Mutating a nanobody against a hookworm peptidase M23 domain

The target, a peptidase M23 domain-containing protein from Ancylostoma ceylanicum: MLLLTNALFALVTTAHGLGCMVKVCSGNEKNDLRRCPDVDGSCGNYHSERSNGEIVDGVDIRCPANAPVYAPIEGEMYFWRPFGGANDKACADHGARIEGSGQWQGYAVHISSVKLDFYGGKVTAGEEIGKAVDRNCFEEGAQKDVEPHIEMKLYKEGKLIDPTYHLQNCMCTGQICESNSKNKLLGEPFKSDK

The starting binder, a 120-residue nanobody: QVQLQESGGGSVQAGGSLRLSCVASGSLSSIAIVDWYRQAPGKQRELVAGISSGGSTVYGDFVKGRFTISRDNAKNTVYLQMDSLKPEDTAVYYCAAIPEADWETGRPYWGHGTQVTVSS

Here is the predicted structure of the unmutated complex.
């Protein structure tokens, strides 16, 4: 019986997602970004202009305040302040940095506006790490009514890259995803920048 | 590079007070954030308190007004005043610092820890 051990056959049976993140926010199974355009005219996709005129190298993932937030990748987690301890943003100055391990070696993720349940150590993908805070708590005007969200930045070898493929373009079941890079169902590939 | 040295730990009866100190070997003025963490055996690390160079503070929910973090740049020291101590505050307390130059992507520098033991 020499016909059964083909490397091509083994690739067909894999159940895990290569380079895919799991869901990050409870109730957001597809990691949808906040609506675009939002009530202030802005969008939360990679390299879009935010309400303050800033071009942001991250994405805004739909996530209501107090919703559970999950580690998108496995690795070592650190407490991280997205606003660097700025007094006027203290209400939302809570976040995490996860330095990836396994398939995520050489990657790091920053997640803004999550109040952590614990402040360091190893995490597995899909482990609850905390609850979303109101990212808009310091905003005024139309920005206060922007759809509740958390912000993610993804680094590869210390350089910011677009996380959208890893968040959305993989076919996933629960906390384990299969990469859909061989399936052309989504059309255009996302940009892979610096 | 930053080296941190904790002191002020020890044994105290419930209801008592301790003051922890975290002394930085470099200039504290170049450190963006100093945090106190604690970890008891078999438990996850908890944030106790943190202070930024601008003076913004954060406290773990369990603190409930019992602890106060403060910063003295002239002495290169961050203090944690712990009042109304309870047996559940028993843990090793760690100081951690993030330099201003590296705050966006840098890892914290850690002290070695100081034991706090609260007897009922």
């Amino acid at each position: 019986m020499l016909l059964l051990t083909n490397a091509l056959f083994a690739l067909v049976t894999t159940a895990h997602g290569l380079g895919c993140m799991v869901k990050v926010c409870s109730g957001n199974e597809k990691n949808d970004l906040r609506r675009c355009p939002d009530v202030d005219g802005s969008c939360g996709n990679y390299h879009s202009e935010r309400s303050n005129g800033e071009i942001v190298d991250g994405v805004d993932i739909r996530c209501p305040a107090n919703a559970p937030v999950y580690a998108p990748i496995e690795g070592e987690m650190y407490f991280w302040r997205p606003f660097g301890g700025a007094n006027d943003k203290a209400c939302a100055d809570h976040g995490a940095r996860i330095e990836g391990s396994g398939q995520w070696q050489g990657y790091a993720v920053h997640i803004s506006s999550v109040k952590l349940d614990f402040y360091g150590g190893k995490v597995t993908a899909g482990e609850e790490i905390g609850k979303a805070v109101d990212r808009n708590c310091f905003e005024e005007g139309a920005q206060k009514d922007v759809e509740p969200h958390i912000e993610m930045k993804l680094y590869k070898e210390g350089k910011l890259i677009d996380p959208t493929y890893h968040l959305q373009n993989c076919m996933c079941t629960g906390q384990i995803c299969e990469s859909n890079s061989k399936n052309k169902l989504l059309g255009e590939p996302f940009k892979s920048d610096k | 590079q930053v080296q941190l040295q904790e002191s002020g730990g020890g044994s105290v009866q419930a209801g008592g007070s301790l003051r922890l100190s975290c002394v930085a070997s470099g200039s504290l003025s170049s450190i963006a954030i100093v945090d106190w963490y604690r970890q008891a055996p078999g438990k996850q690390r908890e944030l106790v308190a943190g202070i930024s160079s601008g003076g913004s503070t954060v406290y773990g929910d369990f603190v409930k007004g019992r602890f106060t973090i403060s910063r003295d740049n002239a002495k290169n020291t961050v203090y944690l005043q712990m009042d109304s101590l309870k047996p559940e505050d028993t843990a090793v307390y760690y100081c951690a610092a993030i330099p201003e130059a590296d705050w966006e992507t840098g890892r914290p520098y850690w002290g070695h820890g100081t034991q706090v033991t609260v007897s009922s």

Residues are numbered sequentially along each chain, without an antibody numbering scheme. Every structure and binding outcome here is a computer prediction, not a measurement.

The site on the target includes a strand carrying Tyr78, Phe79 and Trp80, the loop from Arg81 to Asn87, nearby Arg97 and His110, and a second loop around Phe118 and Tyr119. The binder's framework residues Tyr37, Gln44, Arg45 and Leu47 meet that second loop. In CDR1, Ile33 rests against the target's Arg81 and Asp35 forms a salt bridge with it. CDR2 reaches the target's Gly85 and Asn87, while CDR3 spans Tyr78 to Gly84 and pairs its Arg107 with the target's Glu99.

All mutations are in the binder. Each mutant is built on and compared with the template, the best design up to that point.

1. Changing tryptophan 103 to leucine, in CDR3, is predicted to be advantageous. The tryptophan lies across the target's Pro82, Phe83 and Gly84, whereas leucine meets only Gly84. Elsewhere, the binder's Arg45 gains packing against the target's Tyr119. A smaller side chain may let the binder settle more comfortably, even though it covers less surface itself. Leu103 enters the template.

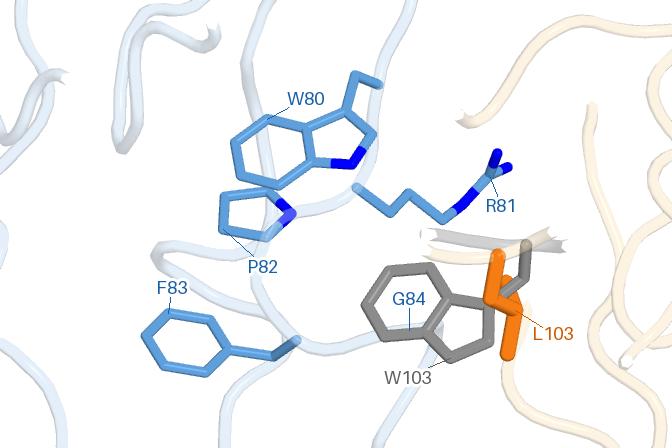
Tryptophan 103 to leucine beside the target's Trp80 to Gly84, with the old side chain gray, the new one orange and target residues blue. In every panel, a dashed line is a polar contact in that particular model; the text follows the consensus of the predictions, so the two can differ.

2. Two CDR2 mutations, serine 52 to tyrosine and serine 56 to asparagine, are together expected to help. Ser52 hydrogen bonds to the backbone of the target's Gly85. Tyrosine reaches farther, lying against both Gly85 and Arg81 and hydrogen bonding to the arginine. Asn56 gives up the serine's contact with the target's Asn87 and takes over the bond to Gly85. Aromatic rings make good partners for arginine, which may explain the gain, though the two mutations are not separated here. Both are carried forward.

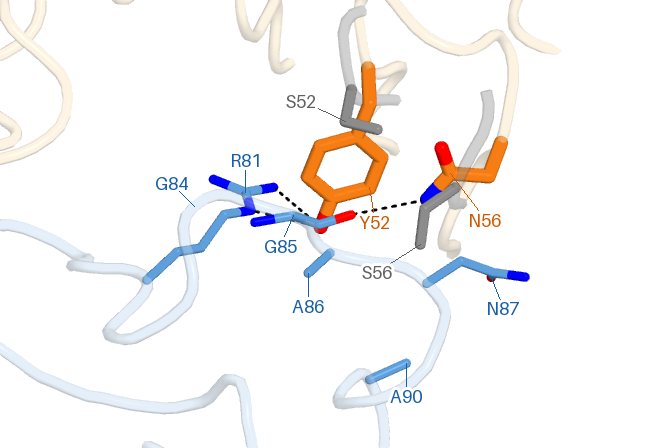
Serine 52 to tyrosine and serine 56 to asparagine, near the target's Arg81, Gly85 and Asn87.

3. Valine 58 to isoleucine, in CDR2, is predicted to be tolerated, with little change either way. Valine only grazes the target's Arg81, while the longer isoleucine reaches Phe79. That added hydrophobic contact brings no clear benefit, and the template keeps valine.

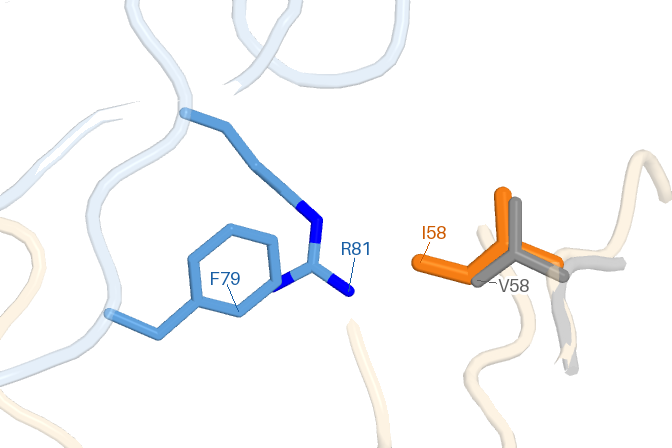
Valine 58 to isoleucine, with the target's Phe79 and Arg81.

4. Combining glycine 50 to leucine with tyrosine 52 to tryptophan, both in CDR2, is predicted to be severely damaging. The model finds no reliable binding arrangement, so only the old contacts can guide us. Gly50 sits just within reach of the target's Arg81, where a leucine might crowd it, and tryptophan lacks the hydroxyl that Tyr52 offers the same residue. Either could be responsible.

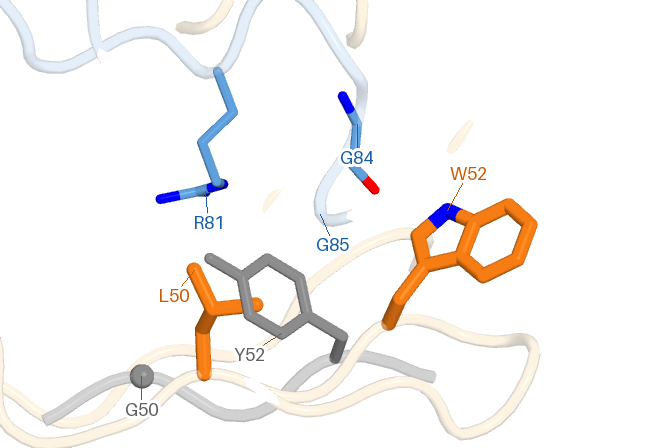
Glycine 50 to leucine and tyrosine 52 to tryptophan, near the target's Arg81, Gly84 and Gly85.

5. This mutant takes isoleucine 33 to leucine and aspartate 35 to glutamine in CDR1, and arginine 107 to glutamine and proline 108 to tryptophan in CDR3. It is expected to hurt badly, and its placement on the target is uncertain. The neutral glutamines cannot reproduce the salt bridges to the target's Arg81 and Glu99, and the side chains lying against Arg81 and Tyr78 change shape too. No single loss can be blamed.

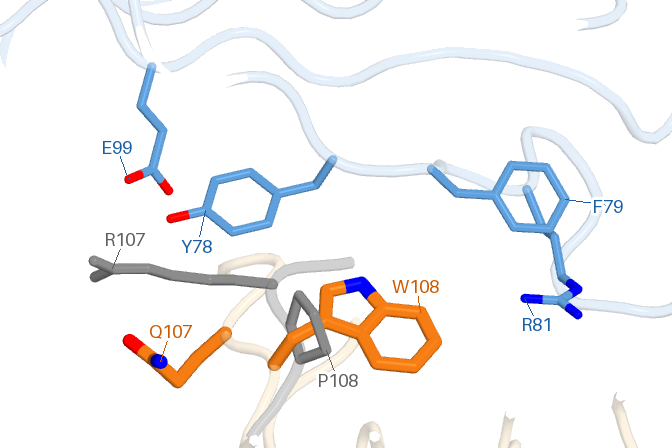
Arginine 107 to glutamine and proline 108 to tryptophan, laid onto the template's pose near the target's Tyr78, Phe79 and Glu99.

6. Tyrosine 52 to asparagine, with threonine 105 to serine in CDR3, is predicted to be damaging. Asn52 hydrogen bonds to the backbone of the target's Gly84 and Gly85 but lets go of Arg81. At position 105, a backbone hydrogen bond to the target's His110 fades to a light touch. The binder's Ile33 gains contact with Gly84, yet the new interactions apparently fail to repay the losses.

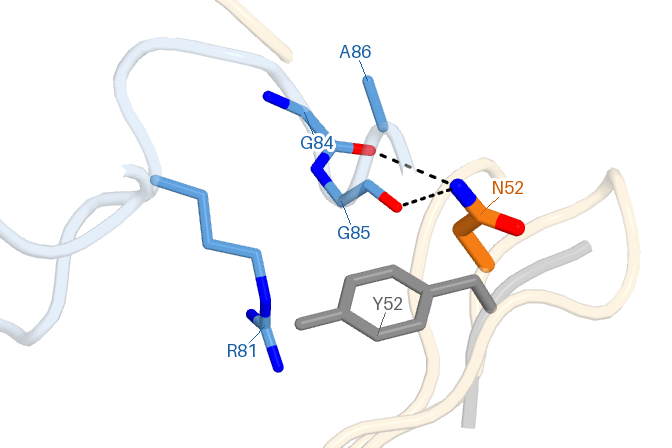
Tyrosine 52 to asparagine, with the target's Arg81, Gly84 and Gly85.

7. Serine 29 to phenylalanine in CDR1, valine 58 to isoleucine in CDR2, and glutamate 100 to lysine and proline 108 to glutamine in CDR3 are jointly predicted to be advantageous. Positions 29 and 100 make no lasting target contact before or after, and position 58 still only grazes Arg81. Gln108 trades proline's packing on the target's Tyr78 for light contact with Tyr78, Phe79 and Arg97. The binder's Arg107 loses its salt bridge to Glu99, while the backbone of its Gly106 gains a hydrogen bond to Arg97. Removing the rigid proline may let CDR3 shift, but the credit cannot be assigned. All four join the template.

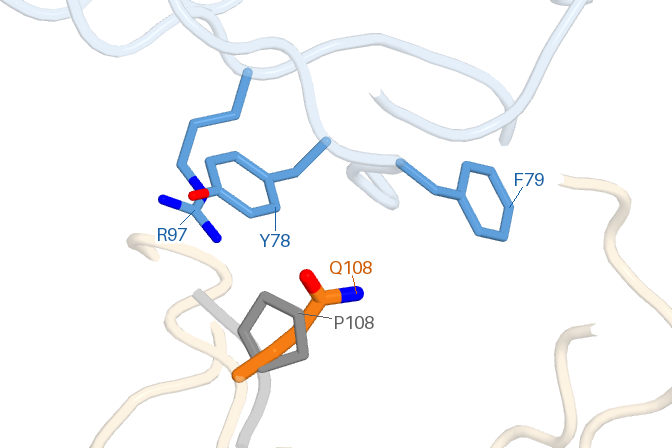
Proline 108 to glutamine, with the target's Tyr78, Phe79 and Arg97.

8. Pairing isoleucine 58 to tyrosine with isoleucine 98 to glutamine, in CDR3, is expected to hurt greatly. Both isoleucines lightly touch the target's Arg81. Tyr58 now presses against it and adds a hydrogen bond, while Gln98 has no stable target contact. These contacts do not explain so large a decline, and they show that an added hydrogen bond is no guarantee of improvement.

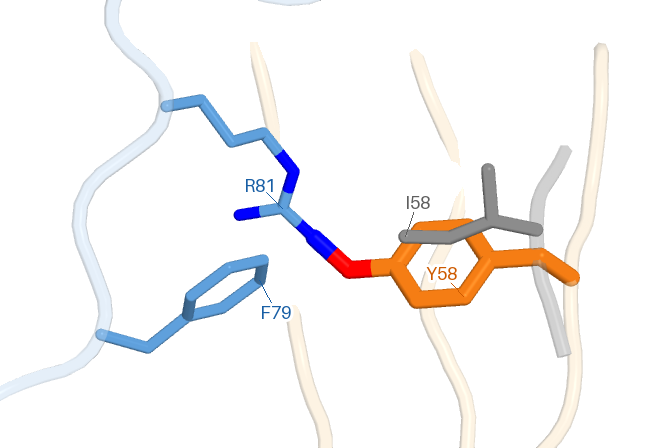
Isoleucine 58 to tyrosine, with the target's Phe79 and Arg81.

9. Aspartate 35 to tryptophan, asparagine 56 to isoleucine, glutamate 104 to tyrosine and threonine 105 to serine together give a mutant predicted to be very damaging. No dependable complex emerges. Tryptophan puts an uncharged, bulky ring where Asp35 pairs with the target's Arg81. The two CDR3 mutations may also disturb the backbone that hydrogen bonds to the target's Trp80, Arg97 and His110.

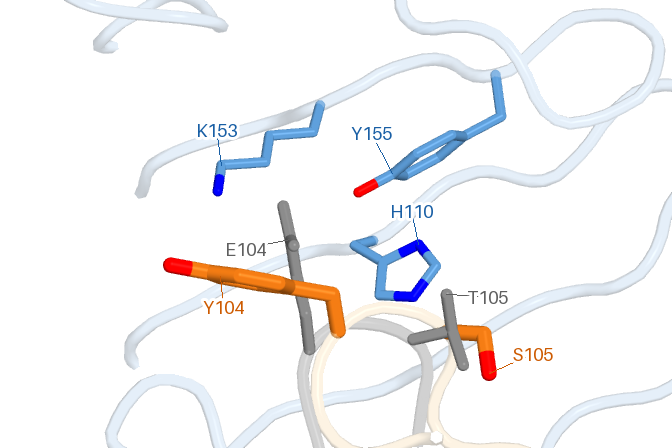
Glutamate 104 to tyrosine and threonine 105 to serine, laid onto the template's pose near the target's His110, Lys153 and Tyr155.

10. Isoleucine 33 to alanine plus leucine 103 to valine is expected to hurt substantially. Both side chains shrink, and their packing on the target's Arg81 and Gly84, respectively, dwindles to glancing contact. The binder's Asn56 moves against Asn87 without rescuing the mutant. One or both positions probably need a longer hydrophobic side chain to reach the surface.

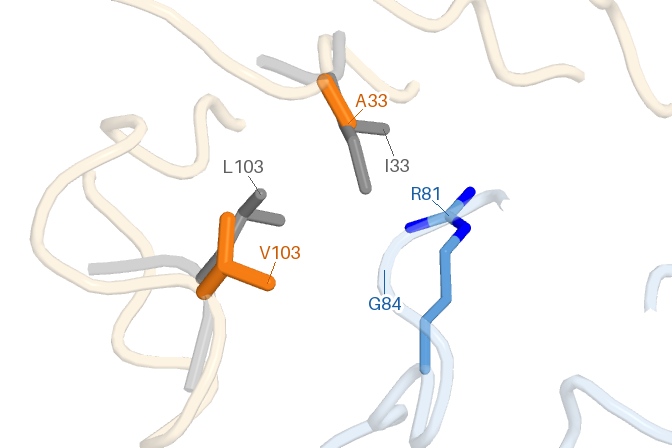
Isoleucine 33 to alanine and leucine 103 to valine, with the target's Arg81 and Gly84.

11. On its own, leucine 103 to isoleucine is predicted to be tolerated, leaving binding about the same. Isoleucine sits against the target's Gly84 just as leucine does, suggesting that size matters more here than where the side chain branches. The template retains leucine.

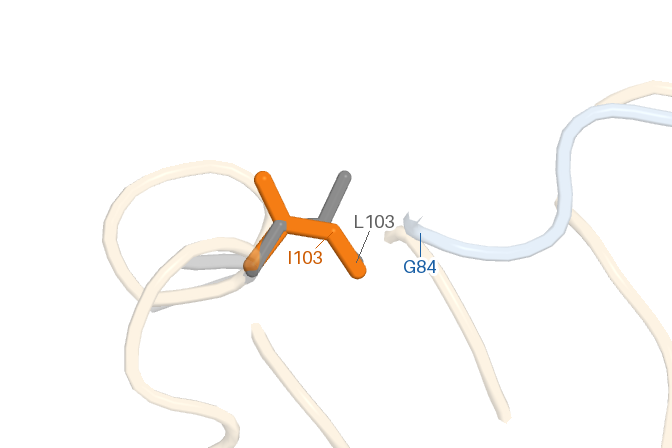
Leucine 103 to isoleucine, with the target's Gly84.

12. Aspartate 35 to lysine and isoleucine 98 to aspartate are together predicted to be severely damaging. The model cannot settle on a bound position. Lysine replaces the negative partner of the target's Arg81 with a positive charge, which should repel it. The new aspartate at 98, although near the same arginine in the template, does not rescue the mutant and may carry its own cost.

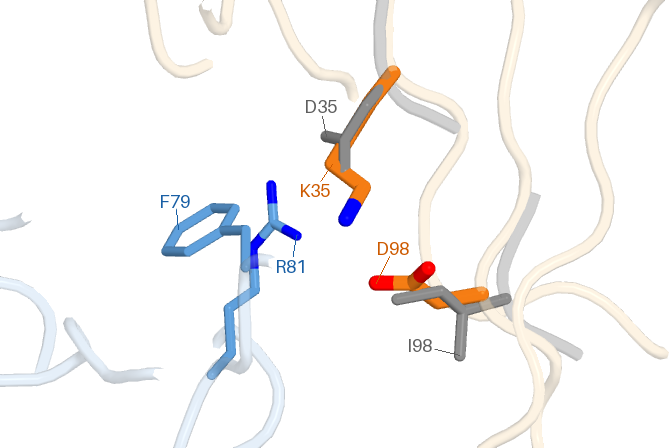
Aspartate 35 to lysine and isoleucine 98 to aspartate, laid onto the template's pose near the target's Phe79 and Arg81.

13. A mutant with aspartate 35 to valine, tyrosine 52 to tryptophan, asparagine 56 to serine and arginine 107 to aspartate is expected to hurt a great deal. It yields no trustworthy docking. Asn56 and Arg107 touch the target only lightly in the template, so suspicion falls mainly on positions 35 and 52, which both lose the groups that bond to the target's Arg81.

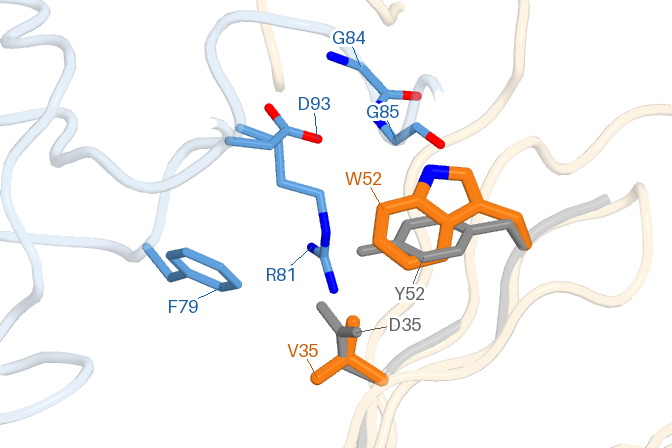
Aspartate 35 to valine and tyrosine 52 to tryptophan, laid onto the template's pose near the target's Phe79, Arg81 and Gly85.

14. Tyrosine 52 to histidine, alone, is predicted to be strongly damaging. Histidine still rests on the target's Gly85 and finds a hydrogen bond to the Gly84 backbone, and the binder's Asn56 gains contact with Asn87. However, both the packing and the hydrogen bond between position 52 and Arg81 disappear. This single mutation is the clearest evidence that tyrosine matters here, probably because it can reach the arginine.

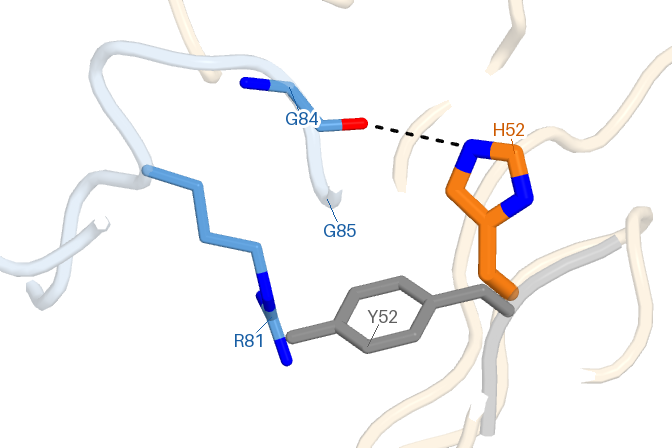
Tyrosine 52 to histidine, with the target's Arg81, Gly84 and Gly85.

15. Changing tyrosine 52 to serine, asparagine 56 to glycine, isoleucine 58 to valine and glutamine 108 to serine is expected to hurt severely. All four side chains get smaller, and the bound arrangement becomes uncertain. Three make only slight contacts in the template, so losing the hold of Tyr52 on the target's Arg81 is the likeliest cause. The starting design does dock with Ser52, so the other mutations may contribute.

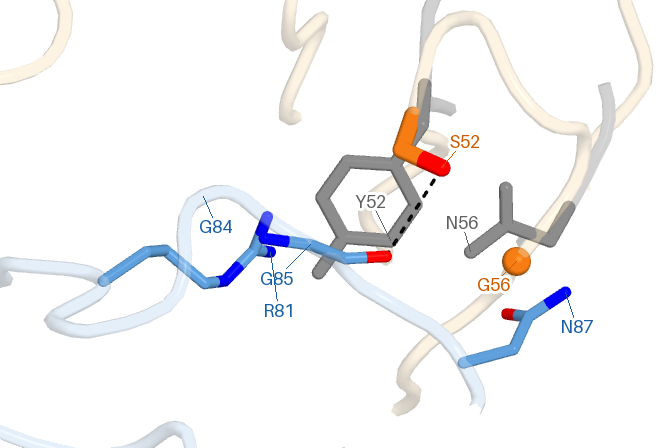
Tyrosine 52 to serine and asparagine 56 to glycine, near the target's Arg81, Gly85 and Asn87.

16. Tyrosine 52 to methionine, with glycine 106 to serine in CDR3, is predicted to be highly damaging. No convincing complex is modelled. Methionine is long but has neither ring nor hydroxyl for the target's Arg81. Serine also allows fewer backbone shapes than glycine, which could disrupt the hydrogen bond from position 106 to the target's Arg97.

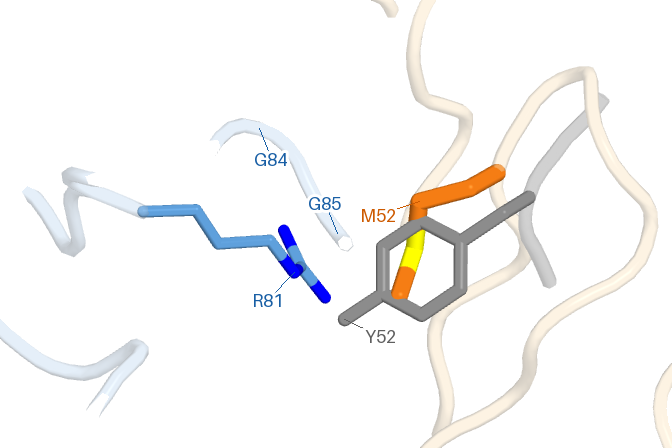
Tyrosine 52 to methionine, with the target's Arg81, Gly84 and Gly85.

17. Asparagine 56 to tyrosine is expected to hurt. Asparagine brushes the target's Gly85 and Asn87, while tyrosine brushes only Asn87. Such a small change in contacts explains little, though the ring evidently finds nothing to pack against. The template stands.

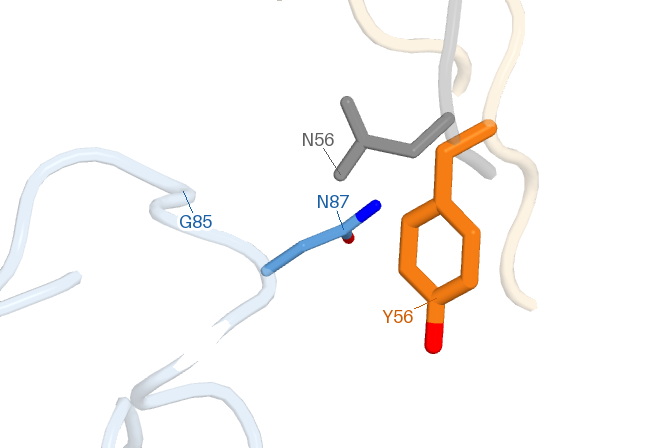
Asparagine 56 to tyrosine, with the target's Gly85 and Asn87.

The best design overall is mutant 7, which also carries the mutations of mutants 1 and 2. It differs from the start by Phe29, Tyr52, Asn56, Ile58, Lys100, Leu103 and Gln108. It is predicted to bind far better than the starting nanobody, and its interface is modelled with confidence.

Its sequence: QVQLQESGGGSVQAGGSLRLSCVASGSLFSIAIVDWYRQAPGKQRELVAGIYSGGNTIYGDFVKGRFTISRDNAKNTVYLQMDSLKPEDTAVYYCAAIPKADLETGRQYWGHGTQVTVSS

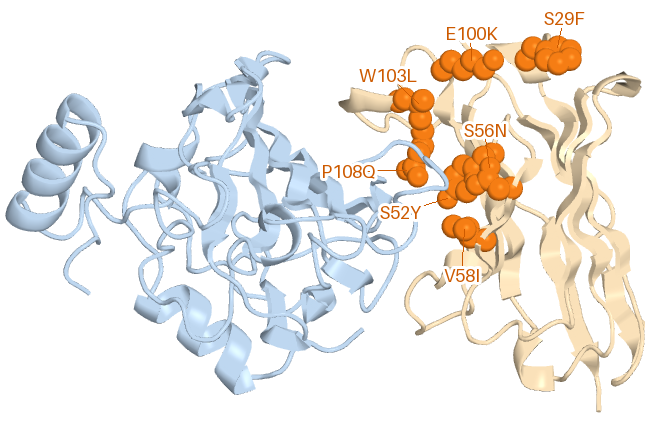
The whole final complex, with the target pale blue, the binder pale orange and the side chains that differ from the start as orange spheres.

The predictions favor a binder organized around the target's Arg81, with hydrophobic packing from Ile33, a negative charge from Asp35, and a ring and hydroxyl from Tyr52. The case for Tyr52 is the most direct. Every mutant lacking Asp35 loses its reliable placement, although each also carries other mutations.

In CDR3, the predictions favor leucine or isoleucine at 103 against the target's Gly84, and a backbone at 104 to 106 that hydrogen bonds to Trp80, Arg97 and His110. The salt bridge to the target's Glu99 appears dispensable. The framework's Tyr37, Gln44, Arg45 and Leu47 hold the target's Phe79, Phe118 and Tyr119 in the final model, but are never mutated, so their preferences are unknown.

Position 58 accepts valine or isoleucine, and position 56 does better with asparagine than tyrosine. The predictions argue against replacing Tyr52, removing or reversing the charge at 35, returning to tryptophan at 103, or shrinking 33 and 103 together. More tentatively, they disfavor added bulk at 50 and 58 and polar residues at 98, all close to the target's Arg81.